The target is 5-hydroxyisourate hydrolase from Actinocorallia, or possibly one domain of it. The site lies largely on its strands, where charged side chains surround small and nonpolar ones.

Target sequence: MSITIKVVDTVQGRPARDIPARLDAYDGTTWGPVGEDVTDAAGRIAFDAPGDGPFRARLGVGQYFRSAFPEVQVIFDPAAGRSLHVHIAPHAYSAAVVAE

The binder is an antibody Fv, with a heavy chain (HC) and a light chain (LC) each numbered sequentially. Binder residues carry a chain label, and unlabelled residues belong to the target.

Starting binder: VH: QVQLVESGAEVKKPGSSVKVSCKASGGTFRKYAISWVRQAPGRGLEWMGRFNPISDTANYAQNFPGRVTITADKSTSTVYMELRSLTSDDTAVYYCARNFFTPPFDVWGQGTMVTVSS VL: AIRMTQSPSTLSASVGDRVTITCRASQTYFSYAAWYQQKPGKAPKLLIYDNDILQSGVPSRFSGSGSGTEFTLTISSLQPDDFATYYCQQHHSGQTWTFGQGTRLEIK

Here is the predicted structure of the unmutated complex.
């Protein structure tokens, strides 16, 4: 299935470009790698992921900000949506799964 | 295939400097950091620092205070490591290795032997 | 910085043996461990990352486990090609990434 990650810099109100991300898929026993990439100019990455989840997104937000979060990890169920939207700031983040 | 190709072996005198190059080919230079790891003969691996071409920044290990500079030329996909004030203790093989935003190091250069002797 | 201590420093074993190498971190953290194999005159080769994920192309007799401060590399049935030096490495989004001192695996 296609899994999309979108990252927004809430300090500047803009897409966050060049955020490194890894996606893992759970196979019922262990996590396996799906892929790694960086966000594009629109703050987006797309992965072609096996199975129906759950998935784990690992975002290197510390590469973008000198922040309280060297890394953000989000485990999510794609049944609620295949797009993960992450909003980042130096001392806060939020994550939402959306149907897009 | 991603490959990292390092510059050739160097013989240096104490007190001089050495600059080793690491050229990335066959992959996307812009999204991977390049680290430098050295290994003295018969010894273990020692991380020296990295350059991240995404952020255009370098980070250094604490045990090389002020002696290491890591730079890059993005137009040629090449990272350089300069080690100054050489002593015989700096005789080692110098590897470059890539990582995403953290280890692991999945691709390594072939290593560059630097010999420091009078 | 996190210090990684490997044990044993040298291990003698025979073809077919099951061998285990242990790596201990000086601090508990959200840590990932990697394992590398190195043969004389060659660059290190990645075997295991993220504690227990096998790198593509690495034989299935290699496995990793662990969490917290203790990580293990296991070779289930030692082959002649496996005599080498093995290094662990902690990796986290911190400042520095340290290697264990190495374990030399020798033929008995």
């Amino acid at each position: 299935m296609s899994i999309t990650i979108k990252v927004v810099d809430t300090v500047q109100g803009r897409p966050a470009r060049d955020i490194p991300a890894r996606l893992d898929a759970y196979d019922g026993t262990t996590w396996g790698p799906v892929g790694e990439d960086v966000t594009d100019a629109a703050g987006r990455i797309a992965f072609d992921a096996p199975g129906d989840g759950p998935f784990r997104a690992r975002l290197g937000v510390g590469q973008y900000f000198r922040s309280a979060f060297p890394e953000v990890q989000v485990i999510f169920d794609p049944a609620a949506g295949r797009s993960l939207h992450v909003h980042i700031a130096p001392h806060a983040y939020s994550a939402a799964v959306v149907a897009e | 295939q991603v490959q990292l190709v390092e510059s050739g072996a160097e013989v240096k005198k104490p007190g001089s400097s050495v600059k080793v190059s690491c050229k990335a080919s066959g992959g996307t230079f812009r999204k991977y950091a390049i680290s430098w790891v050295r290994q003295a003969p018969g010894r273990g691996l020692e991380w020296m620092g990295r350059f991240n071409p995404i952020s255009d920044t370098a980070n250094y290990a604490q045990n090389f205070p002020g002696r290491v500079t890591i730079t890059a030329d993005k137009s040629t996909s090449t990272v350089y490591m300069e080690l100054r004030s050489l002593t015989s203790d700096d005789t080692a093989v110098y590897y470059c290795a890539r990582n995403f935003f953290t280890p692991p190091f999945d691709v390594w250069g072939q290593g560059t032997m630097v010999t420091v002797s009078s | 910085a996190i210090r990684m201590t490997q044990s044993p420093s040298t291990l003698s074993a025979s073809v077919g043996d099951r061998v285990t190498i242990t790596c201990r971190a000086s601090q508990t953290y959200f840590s990932y461990a990697a394992w590398y194999q190195q043969k004389p005159g060659k660059a290190p080769k990645l075997l295991i990352y993220d504690n227990d994920i096998l790198q593509s192309g690495v034989p299935s007799r290699f496995s990793g486990s662990g969490s917290g401060t203790e990580f293990t590399l296991t070779i289930s049935s030692l082959q002649p090609d496996d005599f080498a030096t093995y290094y662990c490495q902690q990796h986290h989004s911190g400042q520095t990434w340290t290697f264990g001192q190495g374990t030399r695996l020798e033929i008995k």

All structures and binding changes here are computed, and none is measured in a lab. Each round mutates the best design so far, called the reference, and is compared with it.

Problem: For round 1, assess whether HC R50E, HC I54F and LC Y49I together damage predicted binding.

Solution: They do, severely, and the starting design remains the reference. Beforehand, HC I54 in CDR-H2 packs against D18, while HC R50 grazes Q63 and framework residue LC Y49 grazes P33. The variant has no reliable pose, so the charge reversal, added bulk and lost ring cannot be judged separately.

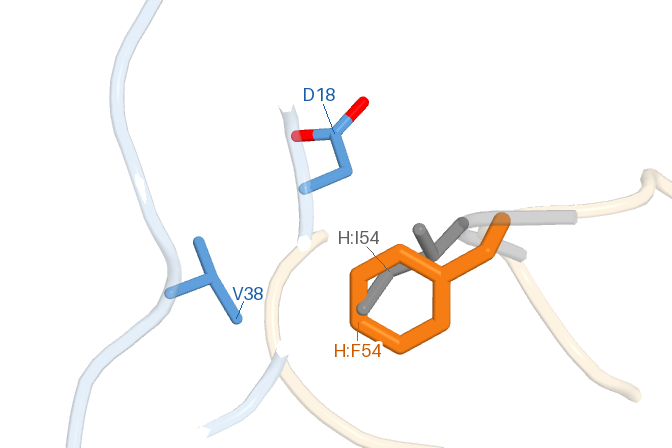
HC I54F near target D18 and V38, with the old side chain gray, the new one orange and target residues blue. Here and below, any dashes link polar atoms that lie close in one sampled model; the text follows the consensus of the predictions, so the two can differ.

Problem: In round 2, does LC H91L make a better or a worse predicted binder?

Solution: Neither; it stays comparable and is set aside. Neither histidine nor leucine at this CDR-L3 position holds a steady target contact. Elsewhere, HC R50 gains a hydrogen bond to Q63 and HC F101 adds packing on A21 and R58, with no evident benefit.

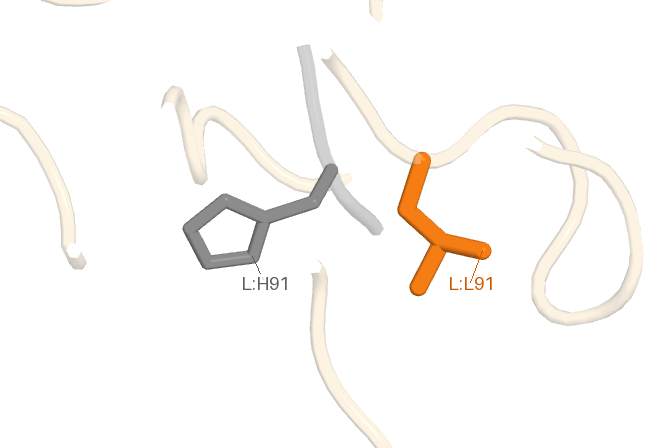
LC H91L, with no target residue close enough to draw.

Problem: What is the predicted outcome of HC I54T, HC F100T and HC F101Y in round 3?

Solution: A large reduction, so all are dropped. In the reference's CDR-H3, HC F100 covers P20, A21, R22 and E36 through V38, while HC F101 lies against P20, R22, L59, G60, Q63 and E71. The variant cannot be placed with confidence. Making these side chains, along with HC I54, more polar may spoil the packing, but no mutation is isolated.

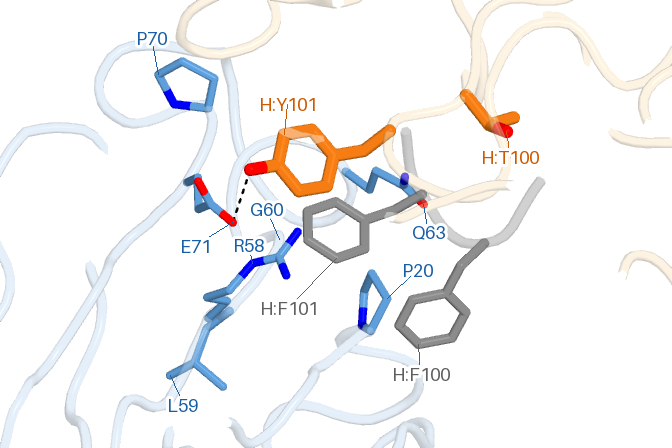
HC F101Y and HC F100T, with target P20, R58, L59, G60, Q63, P70 and E71.

Problem: Is round 4's LC S93R variant a poorer predicted binder than the reference?

Solution: No, an equivalent one, and the reference stands. In CDR-L3, arginine rests on P70 just as serine does, its charge finding no partner. New hydrogen bonds to Q63 from HC R50 and the LC G94 backbone, and a salt bridge from LC D50 to R22, bring no clear gain.

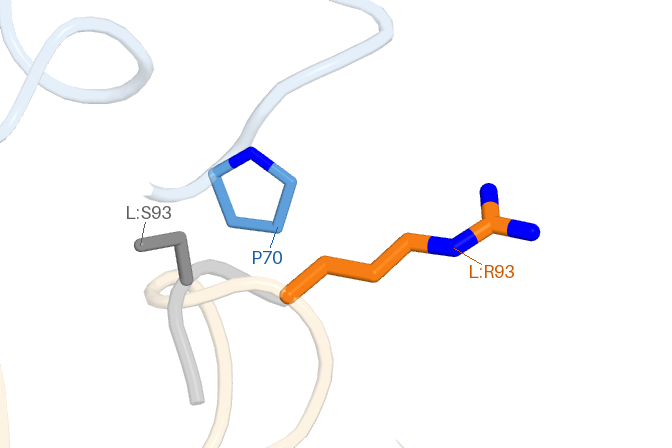
LC S93R near target P70, with the old binder laid onto the new pose.

Problem: Is HC P103A, in round 5, expected to enhance or reduce affinity?

Solution: It is expected to enhance it, and the variant becomes the reference. This CDR-H3 proline only brushes R22, whereas alanine packs against it. LC D50 gains a salt bridge to R22, though HC F101 loses its packing on Q63. Removing proline's backbone constraint may let the loop settle around the target arginine.

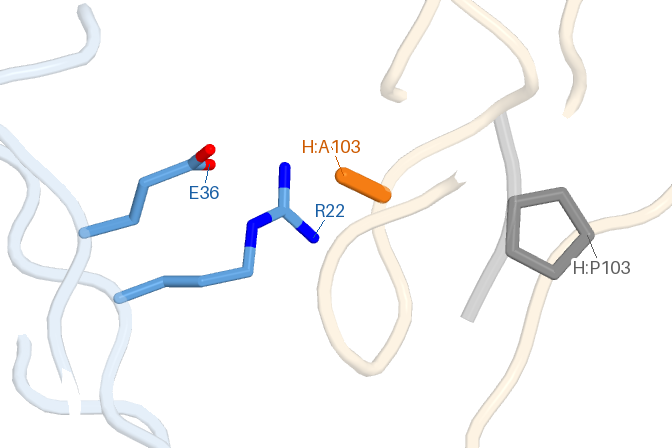
HC P103A near target R22 and E36, with the old binder laid onto the new pose.

Problem: Is round 6's HC F100R bad news for predicted binding?

Solution: Yes, very bad news, and it is discarded. The phenylalanine's broad contact from P20 to V38 gives way to no dependable pose. Although acidic E36 and D37 might seem to invite arginine, R22 is there too, and a flexible, charged chain probably replaces a nonpolar ring poorly.

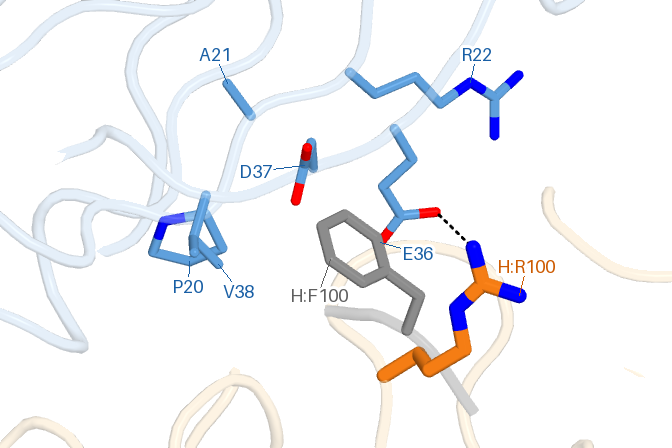
HC F100R with target P20, A21, R22, E36, D37 and V38.

Problem: For round 7, assess whether HC F100L damages predicted binding.

Solution: It does; binding is predicted to suffer greatly, and phenylalanine stays. Again no credible pose emerges. Leucine is also hydrophobic, so the patch around P20, A21 and V38 seems to need the size or flat face of the ring.

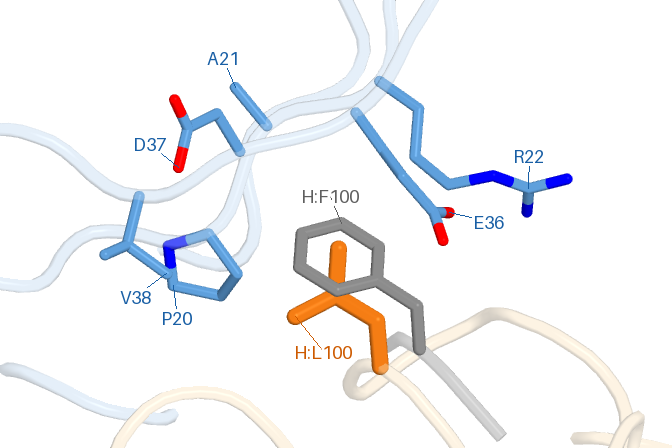
HC F100L with target P20, A21, R22, E36, D37 and V38.

Problem: In round 8, does LC Q95N make a better or a worse predicted binder?

Solution: Neither, so the reference is unchanged. The CDR-L3 glutamine has no lasting target contact, and the shorter asparagine merely skims Q63. Swapping amides at the edge of the interface appears to matter little.

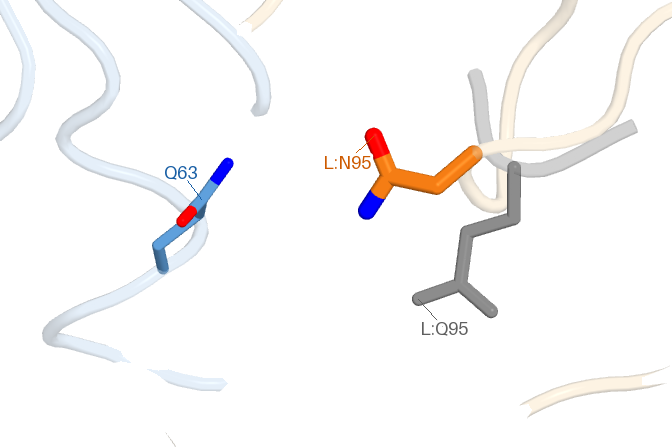
LC Q95N near target Q63.

Problem: What is the predicted outcome of HC N52L in round 9?

Solution: An improvement, and it is carried forward. In CDR-H2, asparagine's hydrogen bond to Q63 is replaced by leucine packing on the same residue. HC I54 adds packing on V38, while HC R30 comes close to the like-charged R17. A surface hydrogen bond competes with water, so the extra nonpolar contact may be worth more.

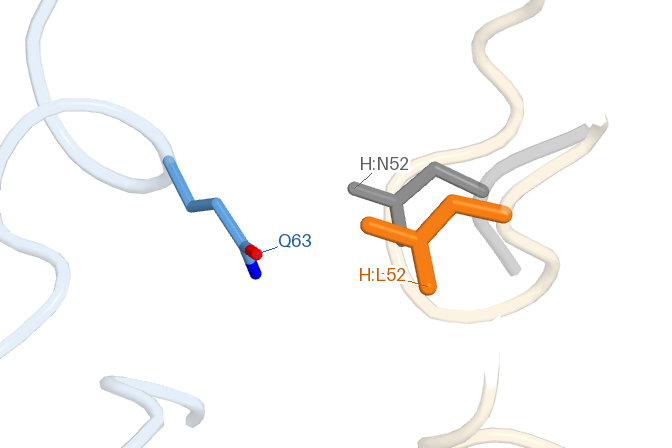
HC N52L near target Q63.

Problem: Is round 10's HC Y32T variant a poorer predicted binder than the reference?

Solution: Yes, far poorer, and tyrosine is kept. This CDR-H1 residue hydrogen bonds to E36, and with threonine the pose becomes uncertain. Threonine also has a hydroxyl, but probably lacks the reach and bulk to hold that glutamate.

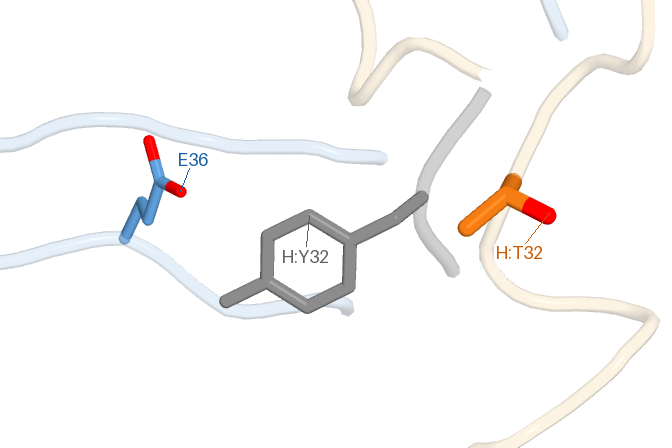
HC Y32T near target E36.

Problem: Are LC Y32I, LC D50V and LC I53T, combined in round 11, expected to enhance or reduce affinity?

Solution: They are expected to reduce it sharply, and none is kept. LC Y32 in CDR-L1 hydrogen bonds to Q73, whereas isoleucine makes no steady contact. In CDR-L2, valine only grazes R22 and R58, giving up the salt bridges of LC D50 along with its closeness to the like-charged D24. LC T53 hydrogen bonds to the backbone of W31, which isoleucine only brushes. The lost polar contacts plausibly dominate, though their shares are unknown.

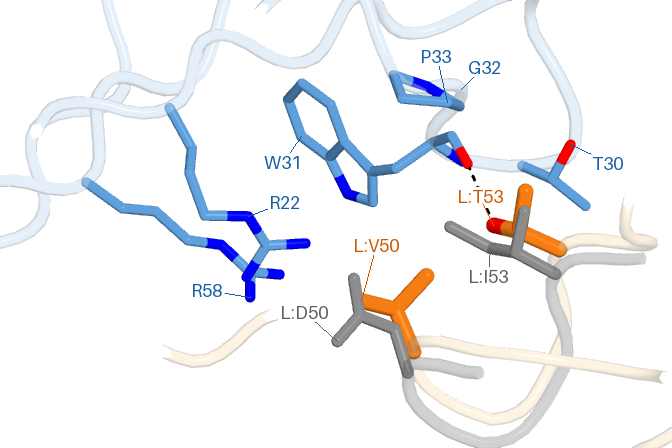
LC D50V and LC I53T, with target R22, T30, W31, G32, P33 and R58.

Problem: Are round 12's HC I54R, HC F101L and LC F30S bad news for predicted binding?

Solution: Yes, the predicted loss is large, and the reference holds. Beforehand, HC I54 packs on D18 and V38, HC F101 spans the surface from P20 to E71, and LC F30 in CDR-L1 has no steady contact. The variant has no trustworthy pose. Losing the HC F101 ring is one possible cause, but the other mutations may contribute.

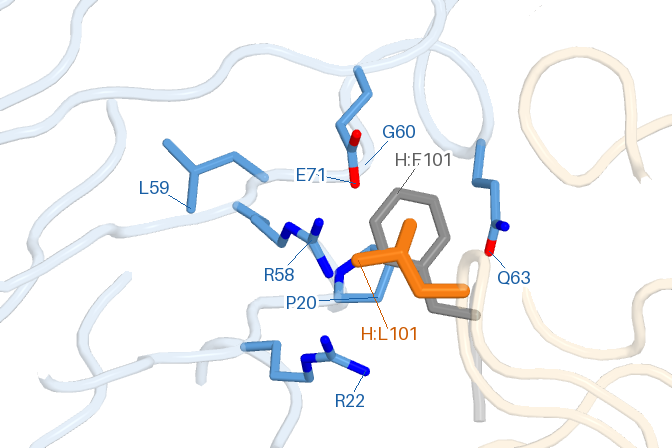
HC F101L with target P20, R22, R58, L59, G60, Q63 and E71.

Problem: For round 13, assess whether HC I54Y damages predicted binding.

Solution: It does; predicted binding declines, and isoleucine stays. Tyrosine packs on Q63 and hydrogen bonds to it, but abandons D18 and V38. A compact nonpolar side chain seems to fit best here, consistent with the earlier combinations carrying phenylalanine, threonine or arginine.

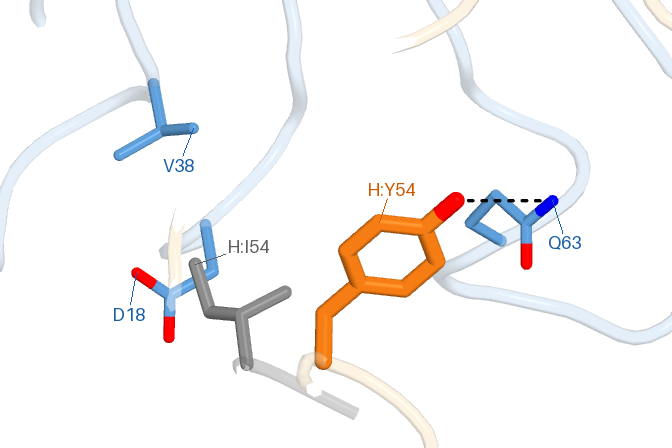
HC I54Y with target D18, V38 and Q63.

Problem: In round 14, do HC F101W, LC F30Y and LC H91L make a better or a worse predicted binder?

Solution: A better one, which becomes the reference. Tryptophan keeps phenylalanine's contacts and extends them to A21 and R58. LC Y30 packs on P70, where phenylalanine has no steady contact, and LC L91, like histidine, stays out of steady reach. LC Y32 gains hydrogen bonds to R58 and E71, while HC A103 loses its packing on R22. Since LC H91L alone is neutral in round 2, the enlarged aromatics are the likelier contributors, though neither is tested alone.

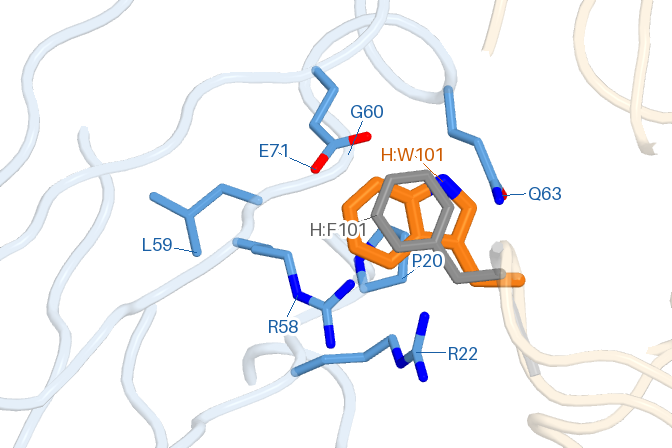
HC F101W with target P20, R22, R58, L59, G60, Q63 and E71.

Problem: What is the predicted outcome of HC K31R, HC A103T and LC Y30N in round 15?

Solution: A steep reduction, so all are dropped. In CDR-H1, arginine preserves lysine's salt bridge to D37 and packing on V38. HC T103 trades alanine's light touch on R22 for a hydrogen bond to E36, and LC N30 loses tyrosine's packing on P70. HC T102 gains a hydrogen bond to R58 and LC I53 packs on P33, but HC Y32 loses its hydrogen bond to E36, and LC Y32 those to R58 and E71. Disturbing these tyrosines may explain the drop, without singling out a mutation.

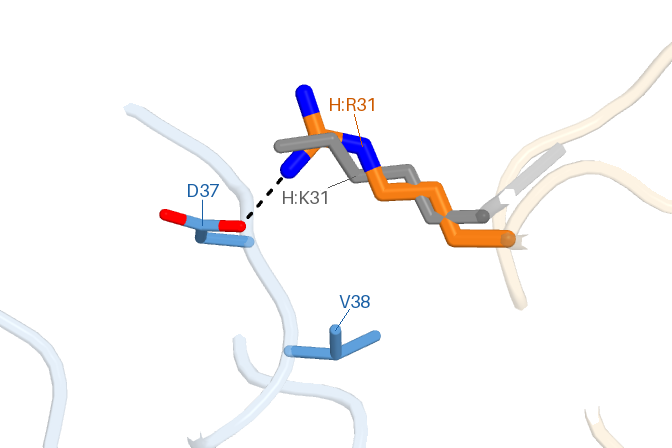
HC K31R near target D37 and V38.

Problem: Is round 16's LC D50E variant a poorer predicted binder than the reference?

Solution: Yes, poorer, and aspartate is retained. Glutamate keeps the salt bridges to R22 and R58, but HC T102 in CDR-H3 loses its hydrogen bond to R22. The longer acid may disturb the arrangement around that arginine, suggesting that length matters as well as charge.

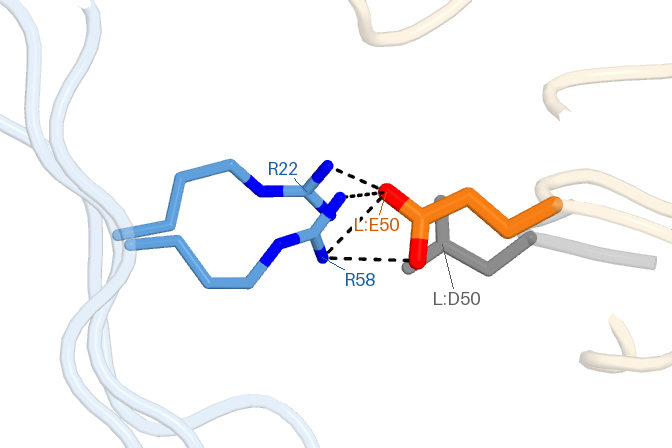
LC D50E with target R22 and R58.

Problem: Is LC Y49L, in round 17, expected to enhance or reduce affinity?

Solution: It is expected to do neither, and is not adopted. The framework tyrosine brushes R22 and P33, and leucine only R22, while LC I53 gains packing on W31. The ring appears to add little at this margin.

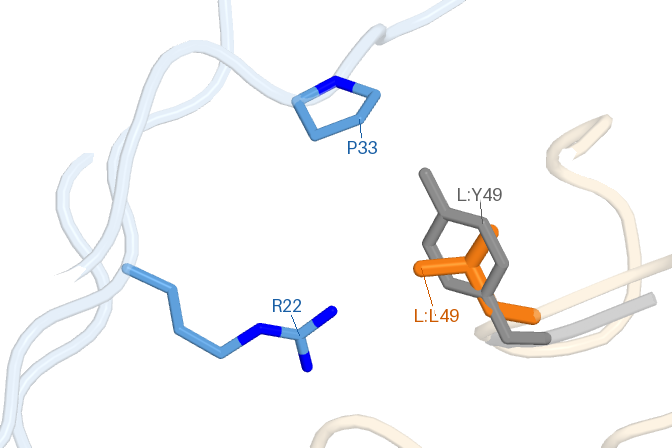
LC Y49L near target R22 and P33.

The best design is the round 14 variant, carrying HC N52L, HC F101W, HC P103A, LC F30Y and LC H91L. It is predicted to bind far better than the start, with a confidently modelled interface.

Final binder: VH: QVQLVESGAEVKKPGSSVKVSCKASGGTFRKYAISWVRQAPGRGLEWMGRFLPISDTANYAQNFPGRVTITADKSTSTVYMELRSLTSDDTAVYYCARNFWTAPFDVWGQGTMVTVSS VL: AIRMTQSPSTLSASVGDRVTITCRASQTYYSYAAWYQQKPGKAPKLLIYDNDILQSGVPSRFSGSGSGTEFTLTISSLQPDDFATYYCQQLHSGQTWTFGQGTRLEIK

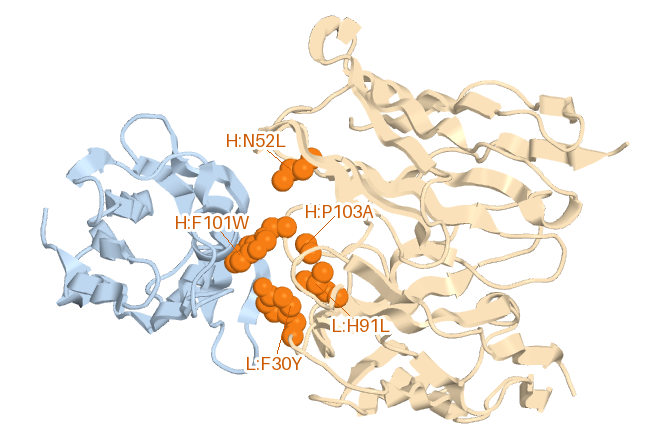
The final complex, with the target pale blue, the binder pale orange and side chains that differ from the start as orange spheres.

For this target, the predictions favor an aromatic CDR-H3 core: phenylalanine at HC 100 over P20, A21 and V38, and a large ring at HC 101 reaching R58, L59 and G60, with tryptophan in the best combination. Around it, they favor tyrosine at HC 32 for E36, tyrosine at LC 32 for R58 and E71, and a short acid at LC 50 for R22 and R58, with HC T102 also holding R22. Basic HC R30 and HC K31 pair with D18 and D37, and LC Y30 rests on P70.

The predictions also favor isoleucine at HC 54, leucine at HC 52 and alanine at HC 103, although the latter two make no firm target contact in the final model. They argue against replacing the HC 100 ring with an aliphatic or charged chain, shrinking HC 32, enlarging HC 54 or lengthening the LC 50 acid. The single mutations tried at LC 49, 91, 93 and 95 offer little predicted gain, even when new contacts appear.